# Swapping residues in a nanobody against a DUF465 protein

The target is a DUF465 domain-containing protein from Rhodobacterales.

Target sequence: MGVDGMDFKSSIETLDKYYGRLEKGKAKKIKPSHVEKVISKLQSKEKSLLAEIADTQKDSKIKRLKRKLELLREQQERARWLQKIIGKSSGSAD

Starting nanobody, numbered sequentially along its chain: QVQLQESGGGLVQPGGSLRLSCAASGFTDRPILSNWVRQAPGEGREWVSSIVARTGSTYYADSVKGRFTIARDNVKNTLYLLMDSLKSDDTAVYYCARLDRSPGGGGIFKFSWGQGTQVTVSS

Predicted structure:
Amino acid sequence: MGVDGMDFKSSIETLDKYYGRLEKGKAKKIKPSHVEKVISKLQSKEKSLLAEIADTQKDSKIKRLKRKLELLREQQERARWLQKIIGKSSGSAD
Amino acid sequence: QVQLQESGGGLVQPGGSLRLSCAASGFTDRPILSNWVRQAPGEGREWVSSIVARTGSTYYADSVKGRFTIARDNVKNTLYLLMDSLKSDDTAVYYCARLDRSPGGGGIFKFSWGQGTQVTVSS
Repeated sequence: MGVDGMDFKSSIETLDKYYGRLEKGKAKKIKPSHVEKVISKLQSKEKSLLAEIADTQKDSKIKRLKRKLELLREQQERARWLQKIIGKSSGSAD
Repeated sequence: QVQLQESGGGLVQPGGSLRLSCAASGFTDRPILSNWVRQAPGEGREWVSSIVARTGSTYYADSVKGRFTIARDNVKNTLYLLMDSLKSDDTAVYYCARLDRSPGGGGIFKFSWGQGTQVTVSS
């Protein structure tokens, strides 16, 4: 049972599925509440990573944790962009 | 790593038109979304428009819908923003931004940003 790894990986997979729907022109098949849940999970993971970095003295571990934080922040950006897009209908329906 | 270069900004009167371009060069990952974002002085960044690379589906912020058109030339690897009926509220630095799928494990996606091009709408 990988607590932190499974939540982060699950969030990435969820975003991949949603972006797949977006790529097929199916933005309306993406519920805003589901994207909000992903954003919330990523925010919780960010808090946990920042706390772990603050509590770590070993330079090699800090470097690895900061790389994880970078990757997480990229997923946060992806989720926030998706949230903006699904709230706005495309011109293709008009 | 992809490099993005915007051009086509300038000074225009209200009601006028401009076409912005964003040329992509360098190493490219698999493209997902191409985007325009703008930032007026003293304000945060505002999403303007997106186009899905694979399907060509387009999305617009309410503030620009009906006036702006996003388009992509896959042969030239260039993103466009056609801006009509410009208003003073459209004055901003316009950035292109690109979401690509990285081939590496763990870090699946990468955002890249251009340097920006100034659009000024002034009478």

Every structure and binding outcome here is computed, and none is measured.

1. The binder's L33, in CDR1, rests against target L22. What happens to binding with the swap L33->N? Predicted binding decreases, and the starting sequence remains the best design so far. The variant has no reliable pose to inspect, but a polar amide is probably a poor substitute where two leucines met.

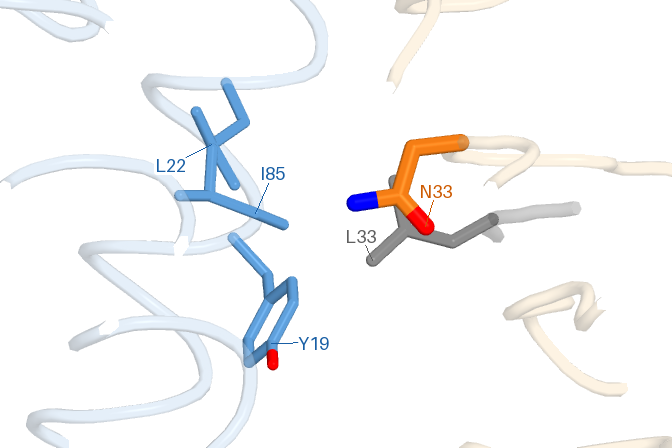
L33->N beside target Y19, L22 and I85, with the old side chain gray, the new one orange and target residues blue. The close-ups each come from a single predicted structure, whose polar contacts are dashed; some don't hold up in repeat predictions, and the text doesn't count them.

2. In CDR2, binder S50 only grazes target I85. Would S50->W be worth keeping? No, modelled binding declines with it. The complex cannot be placed with confidence, so the reason is a guess: the space beside this target helix may be too tight for tryptophan's large double ring.

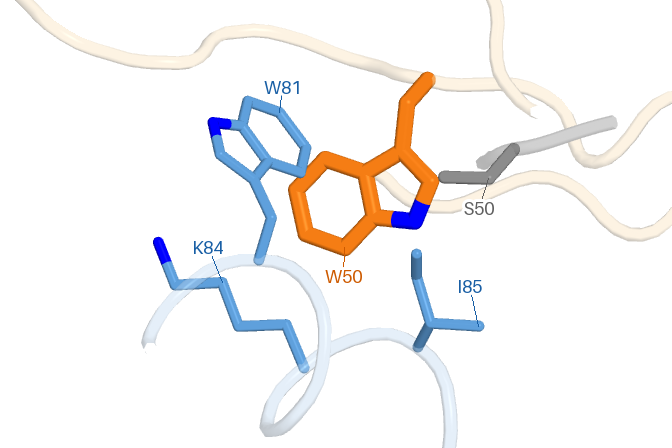
S50->W with target W81, K84 and I85.

3. In the binder's CDR3, G107 has no lasting contact with the target, while F111 lies against target E77, R78 and W81. Do G107->S and F111->G together weaken the interaction? Yes, it is predicted to weaken, and the pose becomes uncertain. Losing a well-packed aromatic ring is a plausible cause, although this variant cannot separate the swaps.

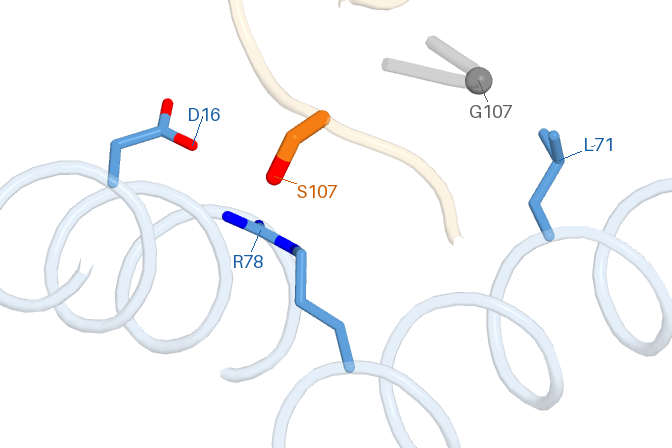
G107->S near target D16, L71 and R78, with the variant laid onto the earlier design's pose.

4. Binder V52 sits against target L22 and E23, and binder T58 brushes target S90, G91 and S92. True or false: a variant with V52->H and T58->L binds about as well as the best design so far? False; it is predicted to bind worse. No dependable pose emerges. Histidine may be too bulky or polar for valine's place, but either swap could be responsible.

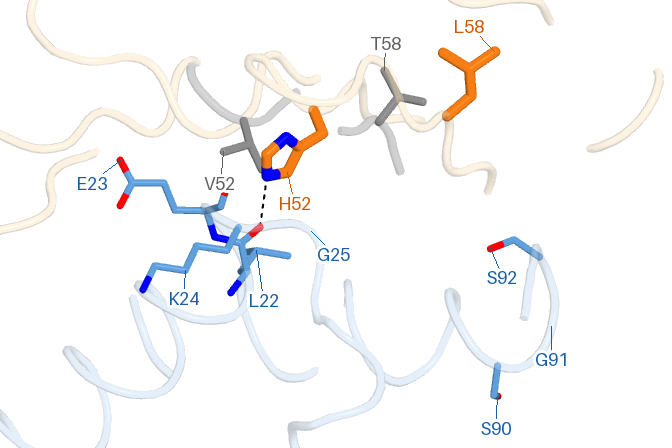
V52->H and T58->L with target L22 to G25 and S90 to S92.

5. The binder's N35, in CDR1, touches target W81. With N35->Y, does the binder become less sticky? No, it is predicted to be about equally sticky, and the swap is not kept. The tyrosine still meets W81 and adds a hydrogen bond to target Y19, while binder F109 loses contact with target R78. The gain and the loss may cancel.

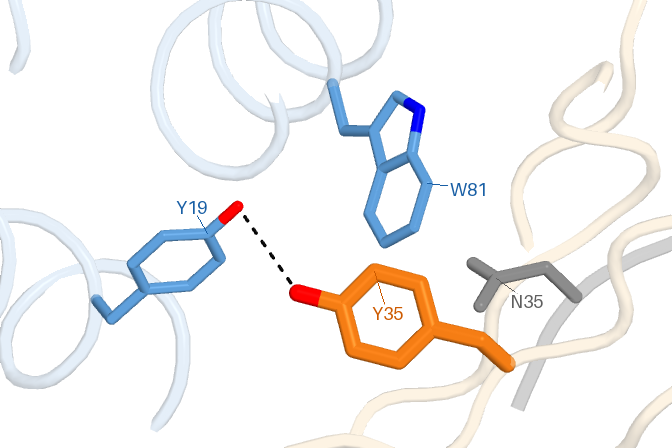
N35->Y with target Y19 and W81.

6. Suppose binder T58, the CDR2 residue that skims target S90, G91 and S92, takes the swap T58->D. What happens to binding? Computed binding stays about where it was, so threonine remains. The aspartate forms hydrogen bonds with target S90 and S92, and binder T55 now touches target K24. Bonds near the end of the target chain may be too exposed to water to add much.

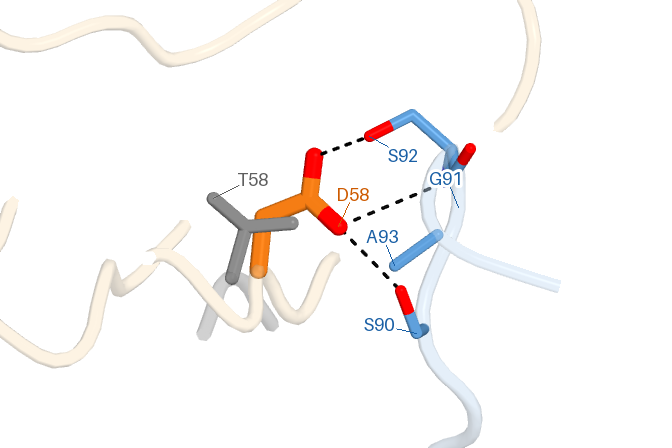
T58->D with target S90, G91, S92 and A93.

7. Binder V52 contacts target L22 and E23, while F109 in the binder's CDR3 leans on target D16 and R78. Would V52->R with F109->E be worth adopting? No, predicted binding declines, and there is no trustworthy pose. Both swaps put a charge where a hydrophobic side chain was packed, and the cost of pulling those charges out of water may outweigh any new attraction.

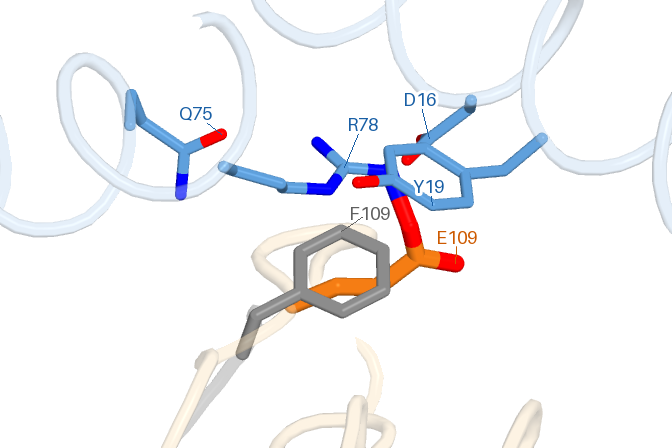
F109->E with target D16, Y19, Q75 and R78.

8. Back in CDR1, binder L33 has target L22 as its partner. Does L33->D weaken the interaction? Yes, the modelled interaction is weaker, and its geometry is unresolved. As with asparagine, the likely trouble is a short, water-loving side chain facing a hydrophobic patch, this time with a charge as well.

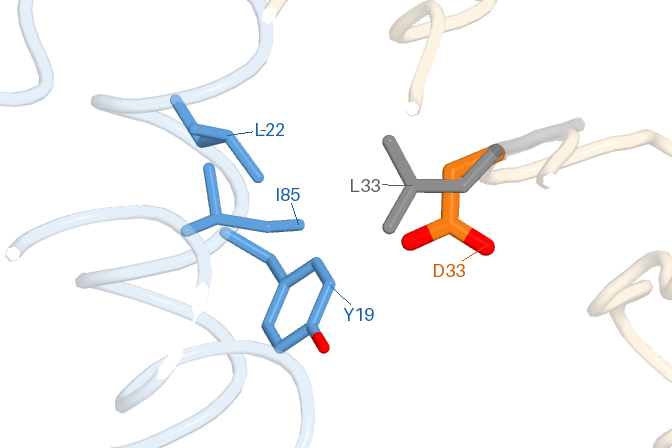
L33->D near target Y19, L22 and I85, with the variant laid onto the earlier design's pose.

9. Binder L33 and the CDR2 residue Y59 both touch target L22, and the tyrosine also reaches target A27 and I85. True or false: L33->D plus Y59->R leaves binding about the same? False; the variant is expected to bind worse, and it settles into no clear pose. Since L33->D is unfavorable alone, this says little about the arginine.

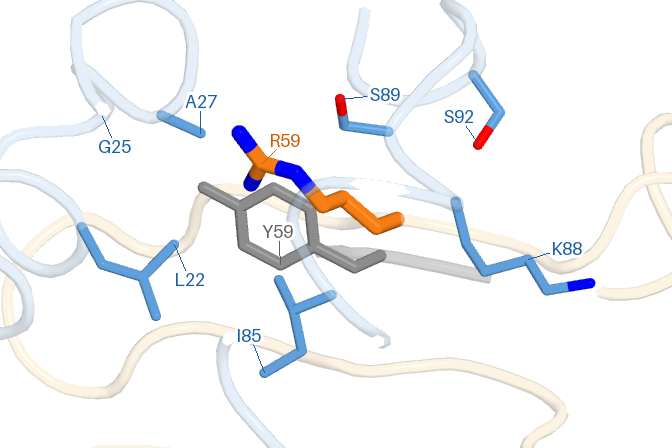
Y59->R with target residues including L22, A27, I85 and K88.

10. In CDR2, binder T55 rests on target E23 and hydrogen bonds to its backbone. Does T55->N make the binder less sticky? No, it is predicted to become stickier, and this variant is now the best design so far. The asparagine bonds to the backbone of both target L22 and E23. Its amide may suit the end of this helix, where backbone carbonyls often lack partners.

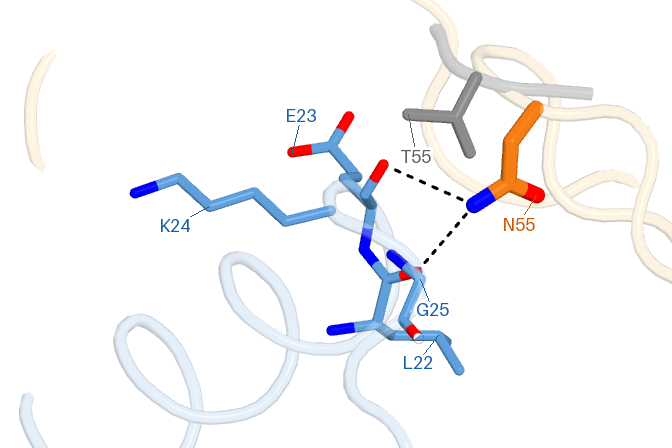
T55->N with target L22, E23, K24 and G25.

11. In the updated model, binder L33 meets target I85 and binder F109 meets target R78. What happens if L33->F and F109->D go in together? Predicted binding drops sharply, and neither is kept. Without a reliable pose the cause stays open: phenylalanine may crowd the leucine's site, aspartate may fail to replace the ring's packing, or both.

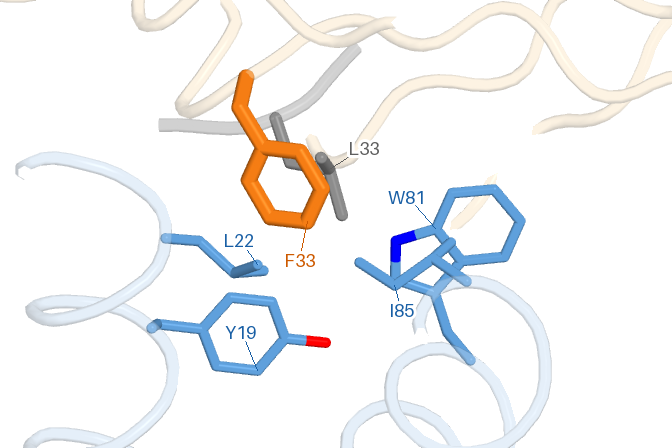
L33->F with target Y19, L22, W81 and I85.

12. Binder Y59 now spans target L22, I85 and S89. Is Y59->I a swap worth keeping? No, computed binding declines, and the binder's placement becomes doubtful. Hydrophobic character alone seems insufficient here. The shorter, branched isoleucine probably cannot cover the surface that tyrosine's flat ring does.

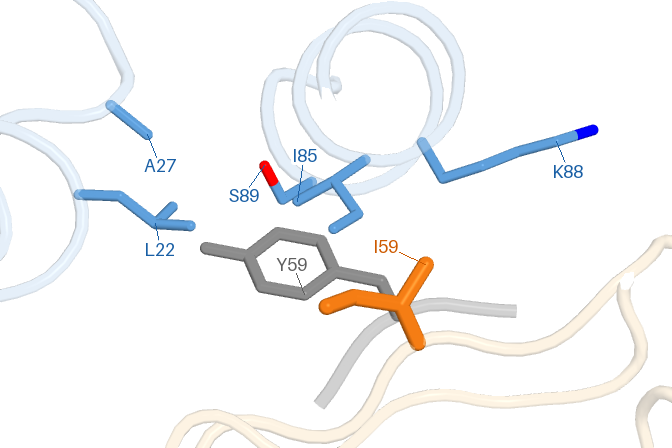
Y59->I with target L22, A27, I85, K88 and S89.

13. The binder's G107, in CDR3, now lightly touches target I12 and D16. Does G107->S on its own weaken the interaction? No, the predicted interaction tightens, and S107 joins N55 in the best design so far. The serine only grazes target I12, so contacts do not explain the gain, though it may steady a glycine-rich loop. The result also casts suspicion on F111->G in variant 3.

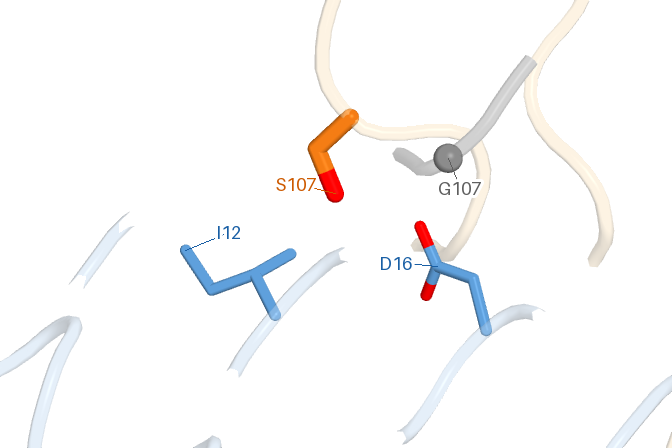
G107->S with target I12 and D16.

14. At this stage binder L33 lies against target W81 and I85, and binder F109 against target D16, Y19 and R78. True or false: L33->G with F109->N binds about as well as the best design so far? False; predicted binding is far worse. The glycine holds no steady contact, and the asparagine makes just a backbone hydrogen bond to target Q75. Binder N55 loses its bond to target L22, while binder A97 and F111 part from target W81 and E74, respectively. Removing both hydrophobic side chains seems to loosen the wider interface.

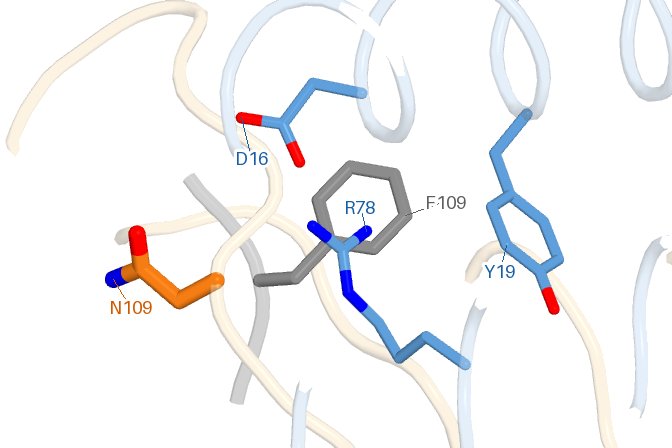
F109->N with target D16, Y19 and R78.

15. In CDR3, binder I108 has no stable target contact, while its neighbor F109 covers target D16, Y19 and R78. With I108->P and F109->L, is the binder less sticky? No, it is modelled as stickier, and both swaps enter the best design so far. The proline brushes target I12 and D16, and the leucine sits against D16 and Y19, with a backbone hydrogen bond to D16. Binder W47 gains contact with target W81, although binder N55 loses its bonds to the target backbone. Proline may stiffen the loop while leucine preserves hydrophobic packing, but neither can take the credit alone.

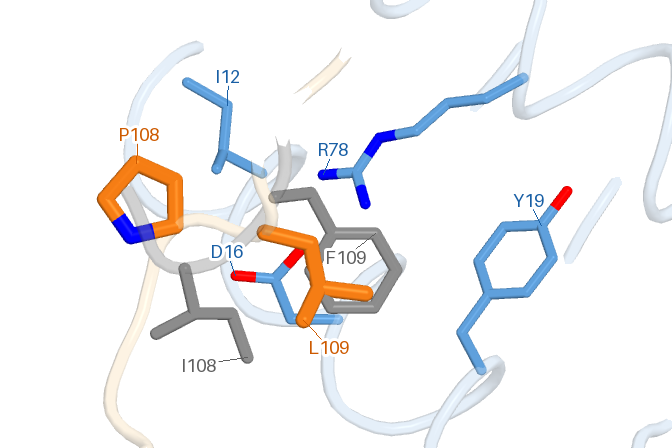
I108->P and F109->L with target I12, D16, Y19 and R78.

16. Binder P108 skims target I12 and D16, and binder F111 rests on target E74, E77 and W81. What do P108->S and F111->G do to binding? It is predicted to decrease. Neither new residue keeps a steady hold on the target, and binder V37, W47 and L99 all lose target W81. Binder N55 regains its bonds and binder V52 reaches target E23, but these apparently do not compensate. The lost ring may have helped organize the packing around W81.

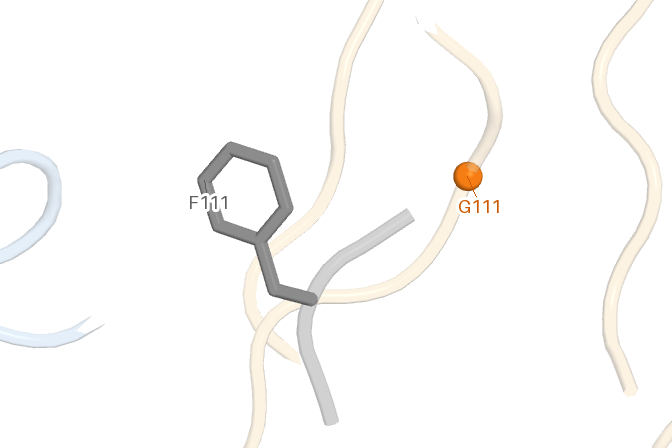
F111->G with the old binder laid onto the new pose and no target residue close enough to be drawn.

17. The binder's R30, in CDR1, makes only glancing contact with target E23, as binder P108 does with target I12 and D16. Would R30->S with P108->S be worth keeping? No, modelled binding declines. S30 has no lasting contact and S108 just grazes target D16, which loses both its hydrogen bond from binder S107 and its packing with binder L109. Proline may therefore work by positioning its neighbors, though losing the arginine's charge could also matter.

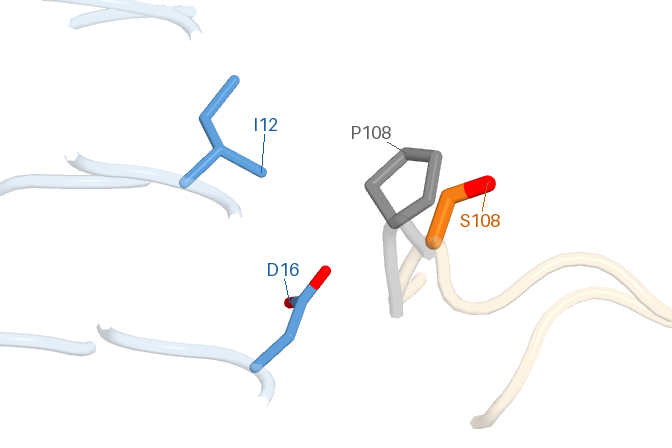
P108->S with target I12 and D16.

18. In CDR2, binder R54 lies against target E23. Does R54->S weaken the interaction? No, the predicted interaction is essentially unaffected, and arginine stays. The serine still touches E23 and adds a hydrogen bond to its backbone, which suggests that a long, positive side chain is not essential here.

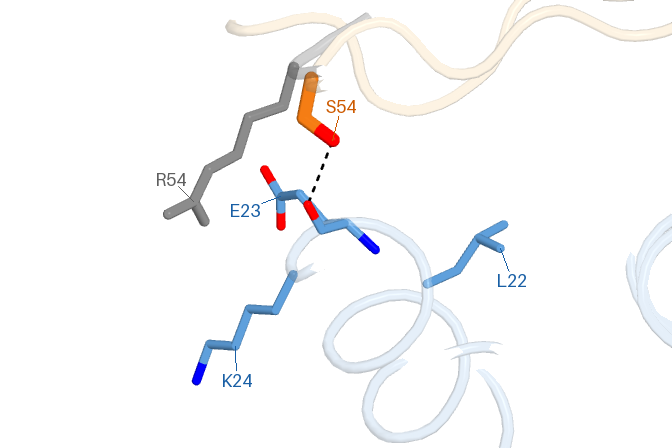
R54->S with target L22, E23 and K24.

19. Binder N35 still sits against target W81. True or false: the N35->L variant and the best design so far bind about equally? False; the variant is predicted to bind far worse. Leucine keeps the W81 contact, and binder W47 and V52 gain target I85 and E23. However, binder L33, A97 and L99 lose target I85, W81 and R78, respectively. Since tyrosine is tolerated in variant 5, size alone is an unlikely cause. The site may need a polar group, or leucine's shape may displace its neighbors.

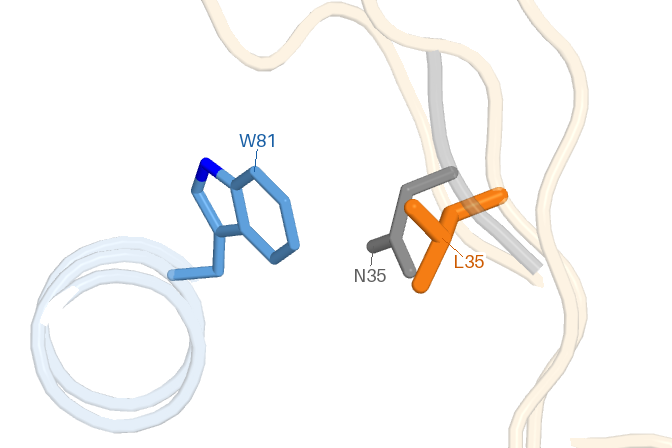
N35->L with target W81.

The best design overall is variant 15, carrying T55->N, G107->S, I108->P and F109->L. It is predicted to bind far better than the starting nanobody, with moderate confidence in the modelled interface.

Final sequence: QVQLQESGGGLVQPGGSLRLSCAASGFTDRPILSNWVRQAPGEGREWVSSIVARNGSTYYADSVKGRFTIARDNVKNTLYLLMDSLKSDDTAVYYCARLDRSPGGGSPLKFSWGQGTQVTVSS

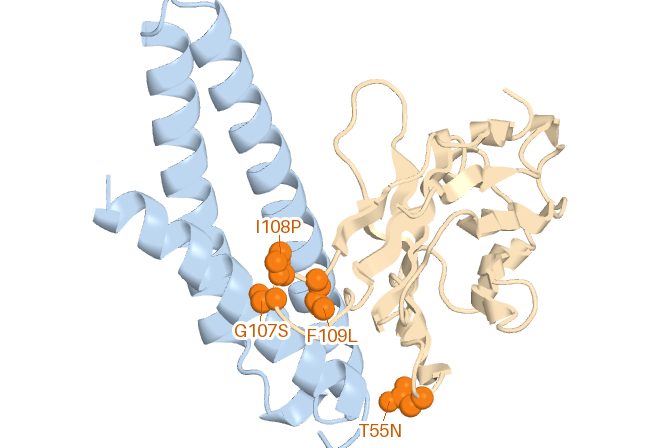
The whole final complex, with the target pale blue, the binder pale orange and side chains that differ from the start as orange spheres.

So what does this target want from a binder? The predictions favor broad, mostly hydrophobic cover for its helices. Target W81 is the hub, surrounded by binder N35, V37, W47, A97, L99, F111 and W113. Beside it, binder L33, S50, V52 and Y59 cover the patch formed by target Y19, L22 and I85. Salt bridges from binder D62 to target K88 and from binder R101 to target E23 add to this packing, though no swap tests them.

On the binder, the models prefer leucine at 33, a small residue at 50, an aromatic ring at 59 and probably at 111, and a side chain able to hydrogen bond at 35. Asparagine is favored at 55, although its bonds to the target backbone do not persist in the final model. Near target D16 and Y19, the favored CDR3 has serine at 107, followed by proline and leucine as a pair.

The predictions argue against short polar residues at binder position 33, tryptophan at 50 and leucine at 35. Variants with polar or charged residues at 52 or 109, or glycine at 111, also fare worse, though always alongside another swap. Extra hydrogen bonds at 35, 54 and 58 bring no clear predicted gain, so the models favor preserving the hydrophobic packing over simply adding polar contacts.